# Shaping a nanobody against a Paenibacillus acyl carrier protein

The target is an acyl carrier protein from Paenibacillus, a member of a family of small proteins that shuttle acyl chains between enzymes. The site is mostly helical, centred on the stretch from S44 to E56, with neighbouring residues from S19 to E22 and from N61 to I68.

Target sequence: MNQNNLSQDINIIRELISSLSEPSRSIDSITTELAIENDLGIDSLQFIRFILEAEERLNRNIFNVENIAEIVTVGDIFELIQK

The binder is a nanobody of 118 residues, and both chains are numbered sequentially rather than by an antibody scheme.

Starting binder: QVQLQESGGGLVQAGGSLRLSCAGSGRFFSAINVAWFRQAPGKEREFVSSIIFKKDMTVYRDSVKGRFTIARDNAANAVYLQMNSLKPEDTAVYYCAALTRDDRDAYWGQGTQVTVSS

Backbone model:
């Protein structure tokens, strides 16, 4: 149960990052060390789209003012969704 | 489609205050956020603040926290940026931007100049 939900949640996050990346990237290329802005080209405005779409698709309240400020990499996002 | 119009810029001495306005029209009801960006000559445009409508959440660039406040006025279809304790390094053209649910690209205003003199 929890592993299936986490695996599904991780795949949803990777799909969103793939579609919002500039330039666009394949889902398989989205690895944990990649920086949201510097490597993936998701600027601060598009990152707001990401957090809203992620919470909608995951049906979870994940992001707040404090943890958003600490997100730099894809791995940071994965750590948040595991909590 | 969404149109955004900034106003409230001007010349102010260091330590002073200004209130910027971002008035929305057209399909502004579909906006999911409003953000303020600024760009000084010769520099890249940088994020200043955003209000995210569905989460009732505000985000600030570290260098403006405690000095700037973003707020929404639903009755006026507007978002404001109250800028206090202004510094010369706050000098820039300030732009408001909005994302909508349906369009990938952002909508941008034309900008308003803020100049802070010492």
């Amino acid at each position: 149960m929890n592993q299936n939900n986490l695996s599904q949640d991780i795949n949803i996050i990777r799909e969103l990052i793939s579609s919002l990346s500039e330039p666009s990237r394949s889902i398989d290329s989205i690895t944990t060390e990649l920086a949201i802005e510097n490597d993936l080209g998701i600027d601060s405005l598009q990152f707001i789209r990401f957090i809203l779409e992620a919470e909608e698709r995951l049906n979870r309240n994940i992001f707040n003012v404090e943890n958003i400020a600490e997100i730099v990499t894809v791995g940071d996002i994965f750590e948040l969704i595991q909590k | 489609q969404v149109q955004l119009q900034e106003s409230g810029g001007g010349l102010v001495q260091a330590g002073g205050s200004l209130r910027l306005s971002c008035a929305g029209s057209g399909r502004f009801f579909s906006a999911i956020n409003v953000a303020w960006f600024r760009q000084a000559p010769g520099k890249e445009r940088e994020f200043v603040s955003s209000i995210i409508f569905k989460k009732d959440m505000t985000v600030y660039r570290d260098s403006v926290k405690g000095r700037f406040t973003i707020a929404r006025d639903n009755a006026a279809n507007a978002v404001y940026l109250q800028m206090n304790s202004l510094k010369p390094e706050d000098t820039a053209v300030y732009y408001c931007a909005a994302l909508t649910r349906d369009d990938r690209d952002a909508y941008w205003g034309q900008g308003t100049q803020v100049t802070v003199s010492s």

None of these binders was made or tested, so every structure and outcome is computed.

At the start, binder I32, N33 and I52 cover target I48 and L52, while framework residues F37 and F47 meet target L45 and S44. Binder K55 pairs with target E55, M57 lies along target N64, V65 and I68, and CDR3 gathers around target L45, Q46 and R49. Each variant is built on, and compared with, the current lead, which is initially this design.

## 1. N33T

Binder N33, in CDR1, rests against target I48. The N33T variant is predicted to engage the target more strongly than the starting design, and it becomes the current lead. T33 touches the same isoleucine, and its methyl group plausibly suits that nonpolar neighbour better than an amide does.

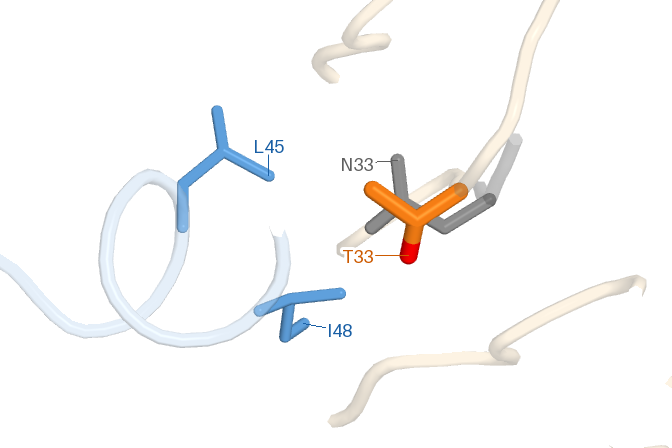
N33T near target L45 and I48, with the old side chain gray, the new one orange and target residues blue. The close-ups each come from a single predicted structure, whose polar contacts are dashed; only those that persist from model to model count as bonds in the text.

## 2. I52K

Binder I52, in CDR2, contacts target I48 and L52. When lysine takes its place, predicted affinity falls sharply. No reliable complex emerges, and the likely cause is the cost of burying a charge against hydrocarbon side chains.

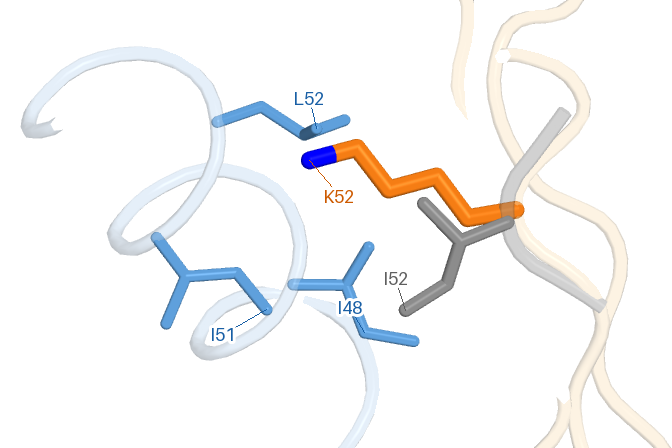
I52K laid onto the earlier design's pose, near target I48, I51 and L52.

## 3. I52V

Valine shortens the side chain facing target I48 and L52 by one carbon. The I52V variant probably binds about equally well in the model, and the current lead keeps I52. V52 reaches both target residues, so the extra carbon appears dispensable.

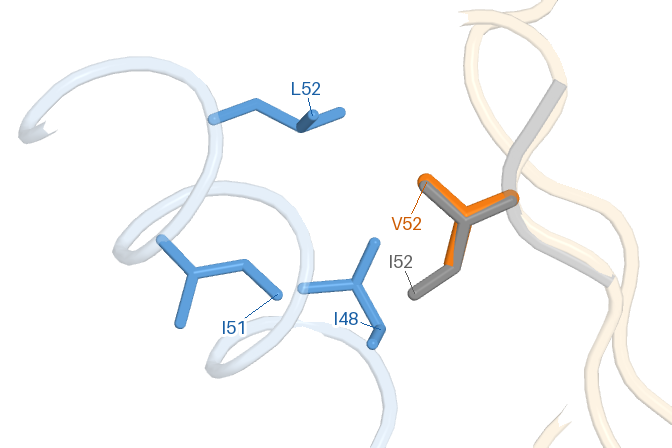
I52V beside target I48, I51 and L52.

## 4. I52L

Here I52L is examined, which moves the branch point of the side chain against target I48 and L52. Predicted binding is diminished. L52 of the binder keeps both contacts, but binder L99 loses touch with target Q46. Shape evidently matters, and the beta branching shared by isoleucine and valine may fit best.

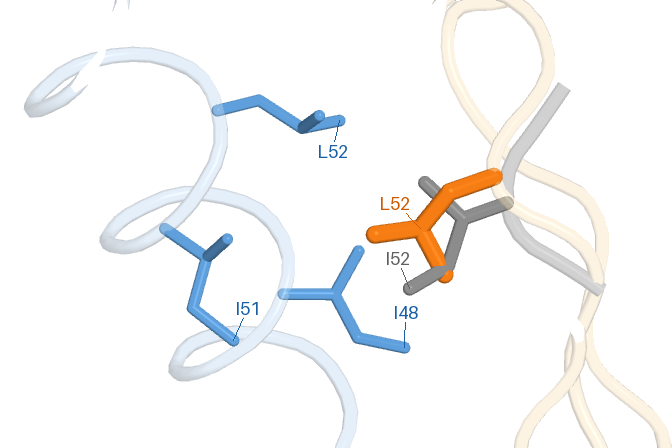
I52L beside target I48, I51 and L52.

## 5. S50I/L99Y

Binder S50, in CDR2, only grazes target I48, whereas L99, in CDR3, nestles among target L45, Q46 and R49. The computed result for S50I/L99Y is a large loss relative to the current lead. The model cannot place this binder with confidence. Both mutations add bulk, and either might crowd the interface.

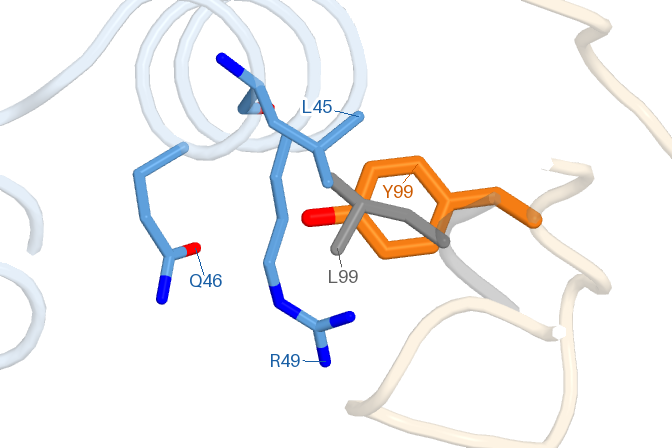
L99Y with target L45, Q46 and R49.

## 6. K55R/L99F

Binder K55, in CDR2, lies against target L52 and E55, forms a salt bridge with E55, and hydrogen bonds to N61 and the F63 backbone. L99 contacts target L45, Q46 and R49. The model says K55R/L99F greatly weakens the interface.

R55 keeps the polar bonds but shifts its packing to target N61, and binder K54 gains bonds to target E55 and N61. F99 loses target Q46, binder M57 leaves target V65, and the backbones of binder T100 and R104 lose bonds to target R49 and Q46, respectively. The ring may displace CDR3, although the mutations are not separated.

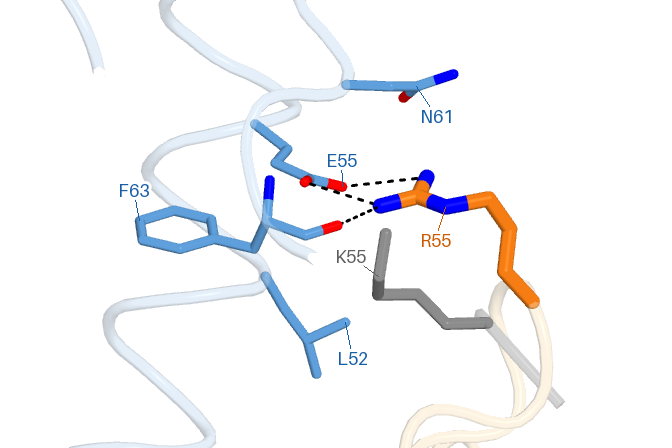
K55R with target L52, E55, N61 and F63.

## 7. L99R/R101S

In CDR3, L99 meets target L45, Q46 and R49, and R101 forms a salt bridge with target E56. The L99R/R101S variant is predicted to engage the target far less strongly than the current lead. Its position is unresolved, but placing a positive charge beside target R49 and removing the partner of E56 could each be costly.

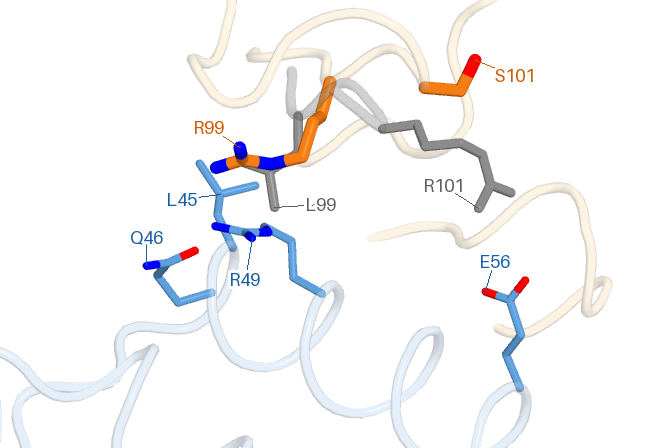
L99R/R101S with target L45, Q46, R49 and E56.

## 8. L99Y/R101M

The same binder residues, L99 by target L45, Q46 and R49 and R101 by target E56, now become tyrosine and methionine. With L99Y/R101M in the binder, expected affinity drops steeply. Again there is no dependable model of the complex. Methionine cannot make the salt bridge, and tyrosine may be too large.

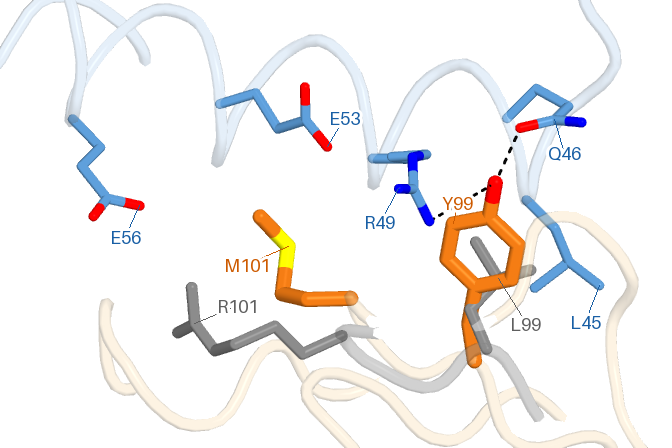
L99Y/R101M with target L45, Q46, R49, E53 and E56.

## 9. T33Q/L99Q

Glutamines replace binder T33, against target I48, and L99, against target L45, Q46 and R49. The T33Q/L99Q variant probably binds worse, according to the model.

Q33 touches target L45 and I48 and hydrogen bonds to the L45 backbone, while Q99 bonds to target Q46 and touches R49 but leaves L45. The binder R101 backbone gains a bond to target R49, and binder W108 reaches target L45. However, the binder R104 backbone releases target Q46 and R49. The new contacts apparently do not repay those lost.

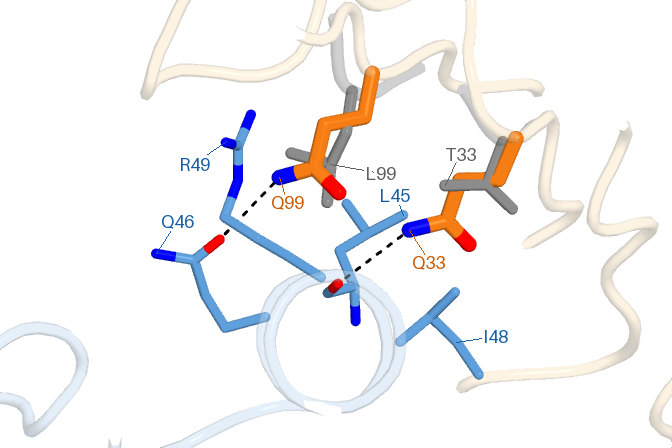
T33Q/L99Q with target L45, Q46, I48 and R49.

## 10. L99I

Here L99I is examined alone, changing the shape but not the size of the residue among target L45, Q46 and R49. Computed binding is reduced. I99 keeps L45 and R49 but misses Q46, which suggests that this position needs leucine's particular shape as well as its nonpolar character.

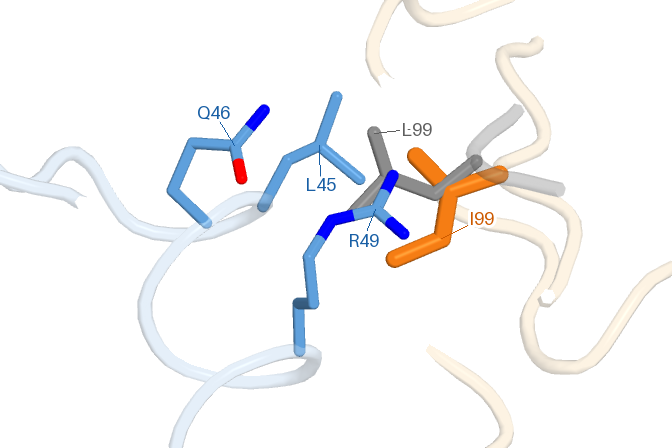
L99I with target L45, Q46 and R49.

## 11. S50G/A106W

Binder S50 brushes target I48, and A106, in CDR3, brushes target L45. For S50G/A106W, the predicted result is a heavy loss relative to the current lead. No trustworthy pose is found. Tryptophan may not fit beside L45, or glycine may loosen the start of CDR2.

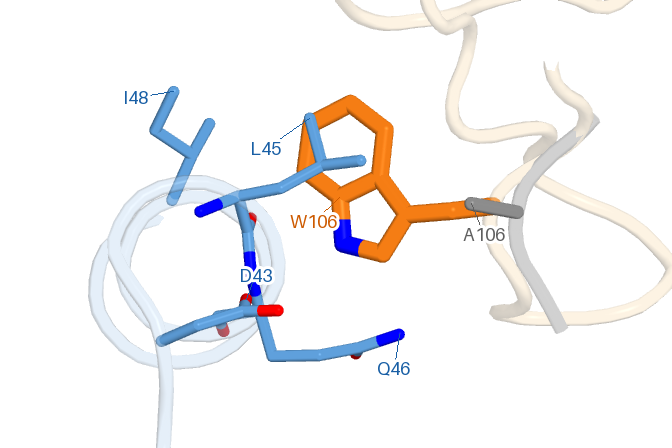
A106W laid onto the earlier design's pose, near target D43, L45, Q46 and I48.

## 12. T58A/A106P

Binder T58, in CDR2, makes only glancing contact with target V65, as A106 does with target L45. The model says T58A/A106P strengthens the interface, and this variant becomes the current lead. A58 stays marginal, whereas P106 settles against L45. Proline may add nonpolar contact and stiffen CDR3, but its contribution is not isolated from that of T58A.

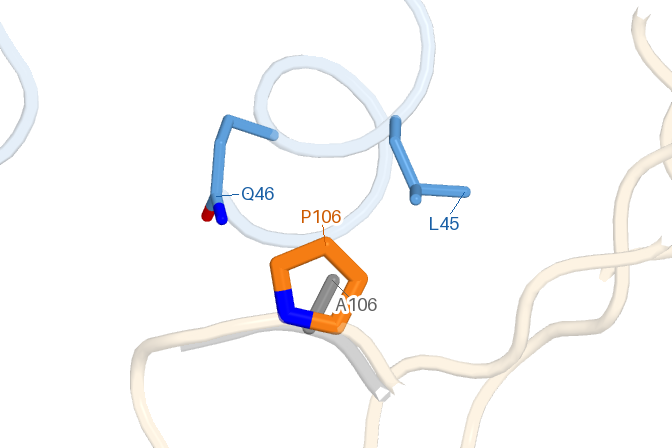
A106P beside target L45 and Q46.

## 13. T33N/A58T

These mutations restore the starting residues at binder T33, against target I48, and A58, at the fringe of target V65. The T33N/A58T variant is expected to engage the target less strongly than the current lead. The contacts are unchanged and do not explain the loss, though it agrees with the earlier preference for T33.

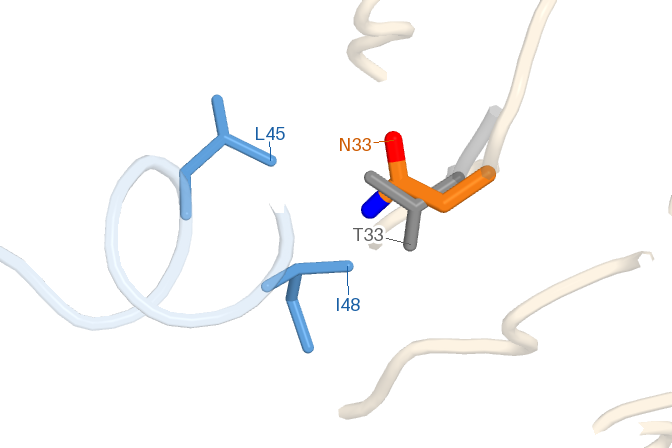
T33N near target L45 and I48.

## 14. K54F/L99H

Binder K54, in CDR2, scarcely reaches target L52, and L99 sits among target L45, Q46 and R49. When K54F/L99H is introduced, predicted affinity falls a long way. The binding arrangement is too uncertain to read. The outcome resembles those of the other rings at position 99, but K54F may share responsibility.

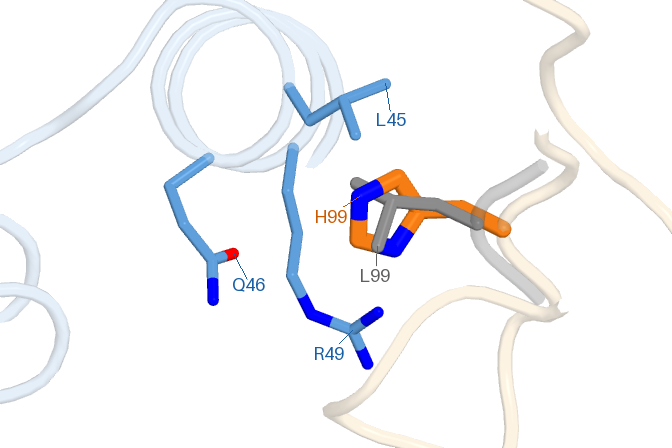
L99H with target L45, Q46 and R49.

## 15. S30D/V59L

Neither binder S30, in CDR1, nor V59, in CDR2, makes lasting contact with the target. The S30D/V59L variant probably binds better in the model, and it becomes the current lead.

D30 remains out of contact, but L59 reaches target V65 and I68, while binder M57 gives up I68. The salt bridge from binder R101 to target E56 also returns. Leucine's longer reach onto this nonpolar patch is a plausible explanation, although D30 could help indirectly.

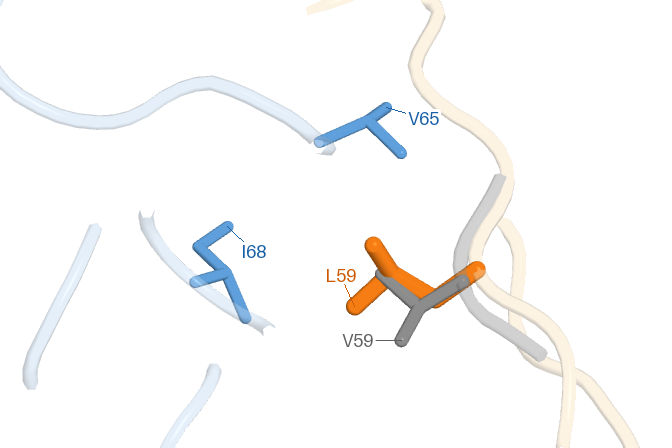
V59L beside target V65 and I68.

## 16. R104K

Binder R104, in CDR3, hydrogen bonds to the backbone of target S19 and L20 and forms a salt bridge with target E22. Its own backbone bonds to target Q46 and R49. Predicted binding is essentially unaffected by R104K, and the current lead keeps arginine. K104 retains only the bonds made by its own backbone, suggesting that these matter more than the side-chain contacts.

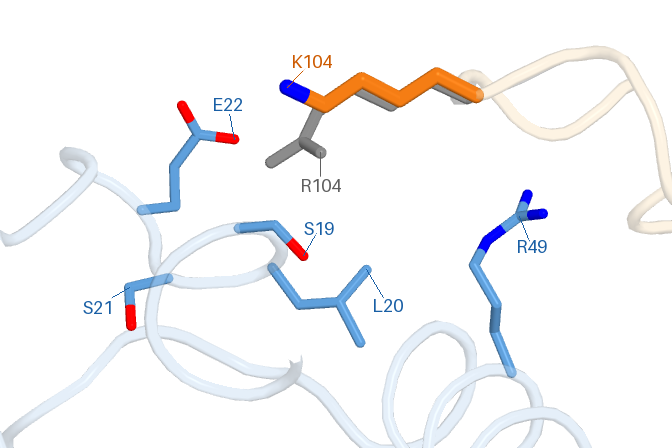
R104K with target S19, L20, S21, E22 and R49.

## 17. I52W/R101K

Binder I52 covers target I48 and L52, while R101 pairs with target E56 and bonds through its backbone to target R49. The computed result for I52W/R101K is a large loss against the current lead.

W52 adds target I51, and binder F37, M57 and L99 gain contacts with target S44, I68 and I48, respectively. K101 keeps its salt bridge but loses its backbone bond. Binder L99 and the R104 backbone both release target Q46, and R104 loses target E22. The bulky ring may shift the binder and unseat CDR3, though R101K could contribute.

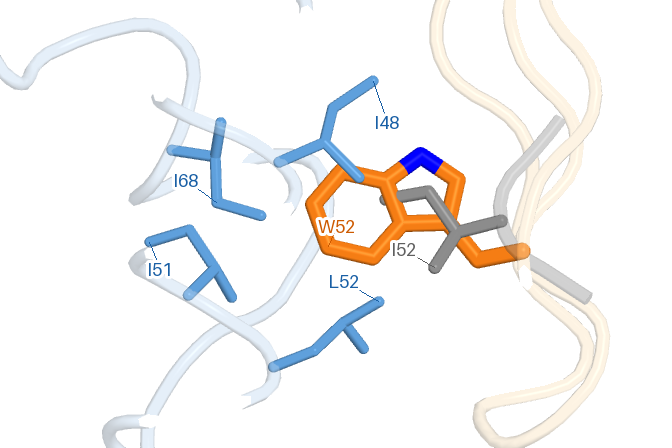
I52W with target I48, I51, L52 and I68.

## 18. L59V/L99Q

Binder L59 lies on target V65 and I68, and L99 on target L45, Q46 and R49. The model says L59V/L99Q severely weakens the interface.

V59 falls out of contact, and binder M57 resumes touching target I68. Q99 touches target L45 and hydrogen bonds to its backbone and to Q46, but leaves R49. Binder R104 loses target E22 and, as in the earlier L99Q variant, its backbone bonds to Q46 and R49. Glutamine at 99 may therefore disturb the loop's grip.

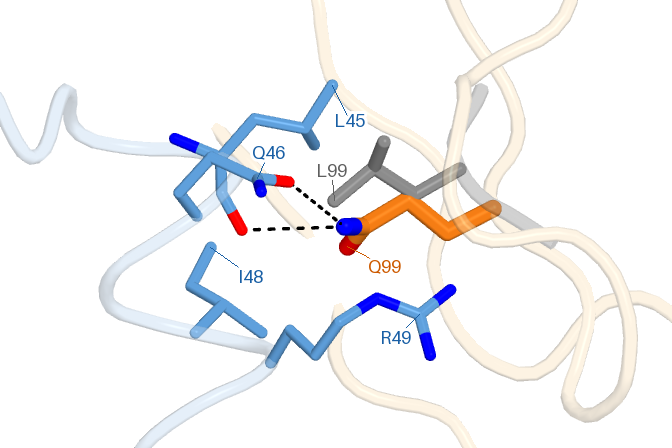
L99Q with target L45, Q46, I48 and R49.

## 19. T33N/L59V

Binder T33, against target I48, and L59, against target V65 and I68, both revert to their starting identities. The T33N/L59V variant is predicted to engage the target much less strongly than the current lead. N33 still touches I48, V59 loses its contacts, and binder M57 returns to I68. Since D30 is present, it evidently cannot make up for these two reversions.

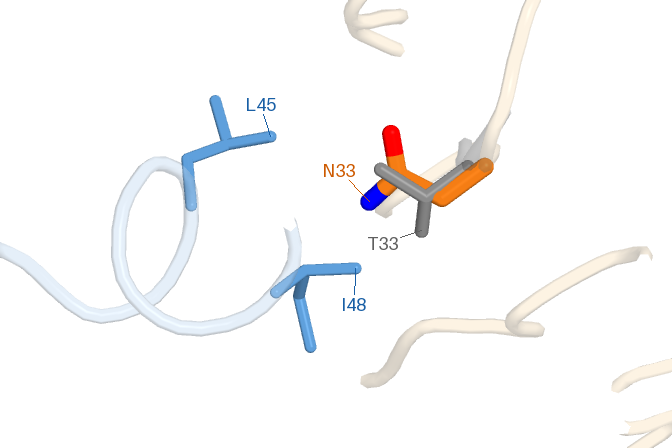
T33N beside target L45 and I48.

## What this target wants from a binder

The best design is variant 15, which carries S30D/N33T/T58A/V59L/A106P. It is predicted to bind far better than the starting design, with a confidently modelled interface.

Final binder: QVQLQESGGGLVQAGGSLRLSCAGSGRFFDAITVAWFRQAPGKEREFVSSIIFKKDMALYRDSVKGRFTIARDNAANAVYLQMNSLKPEDTAVYYCAALTRDDRDPYWGQGTQVTVSS

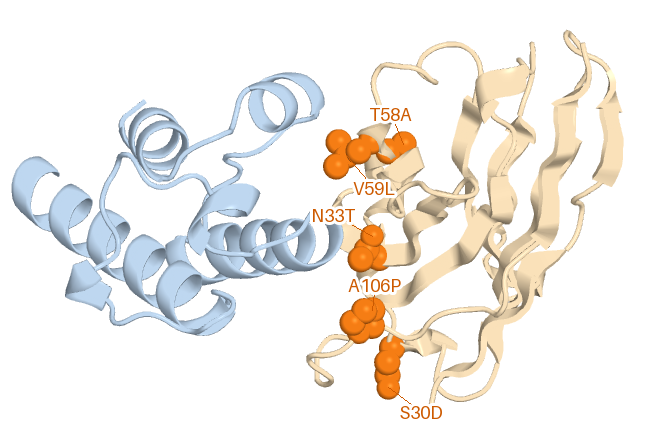
The final complex, with the target pale blue, the binder pale orange and side chains that differ from the start as orange spheres.

The predictions favor compact, well-fitted side chains over target L45, I48 and L52. On the binder, that means threonine at 33, isoleucine or valine at 52, and leucine at 99, where every variant with a replacement fares worse. Leucine at 59 extends coverage to target V65 and I68, and proline at 106 adds contact with target L45, though each arrives with a second mutation. Binder I32, F37, F47 and M57 complete the surface but are never varied.

Around this core, the favored design pairs binder K55 with target E55 and binder R101 with target E56. The CDR3 backbone at 100, 101, 103 and 104 bonds to target R49, and at 104 also to target Q46. Either arginine or lysine serves at 104.

The predictions argue against a charge or leucine at 52 and against isoleucine at 99. They also disfavor polar or charged residues at 99 and aromatic rings at 52, 99 or 106, although that evidence comes from paired mutations. Above all, they discourage gaining new contacts at the expense of CDR3's hold on target Q46 and R49.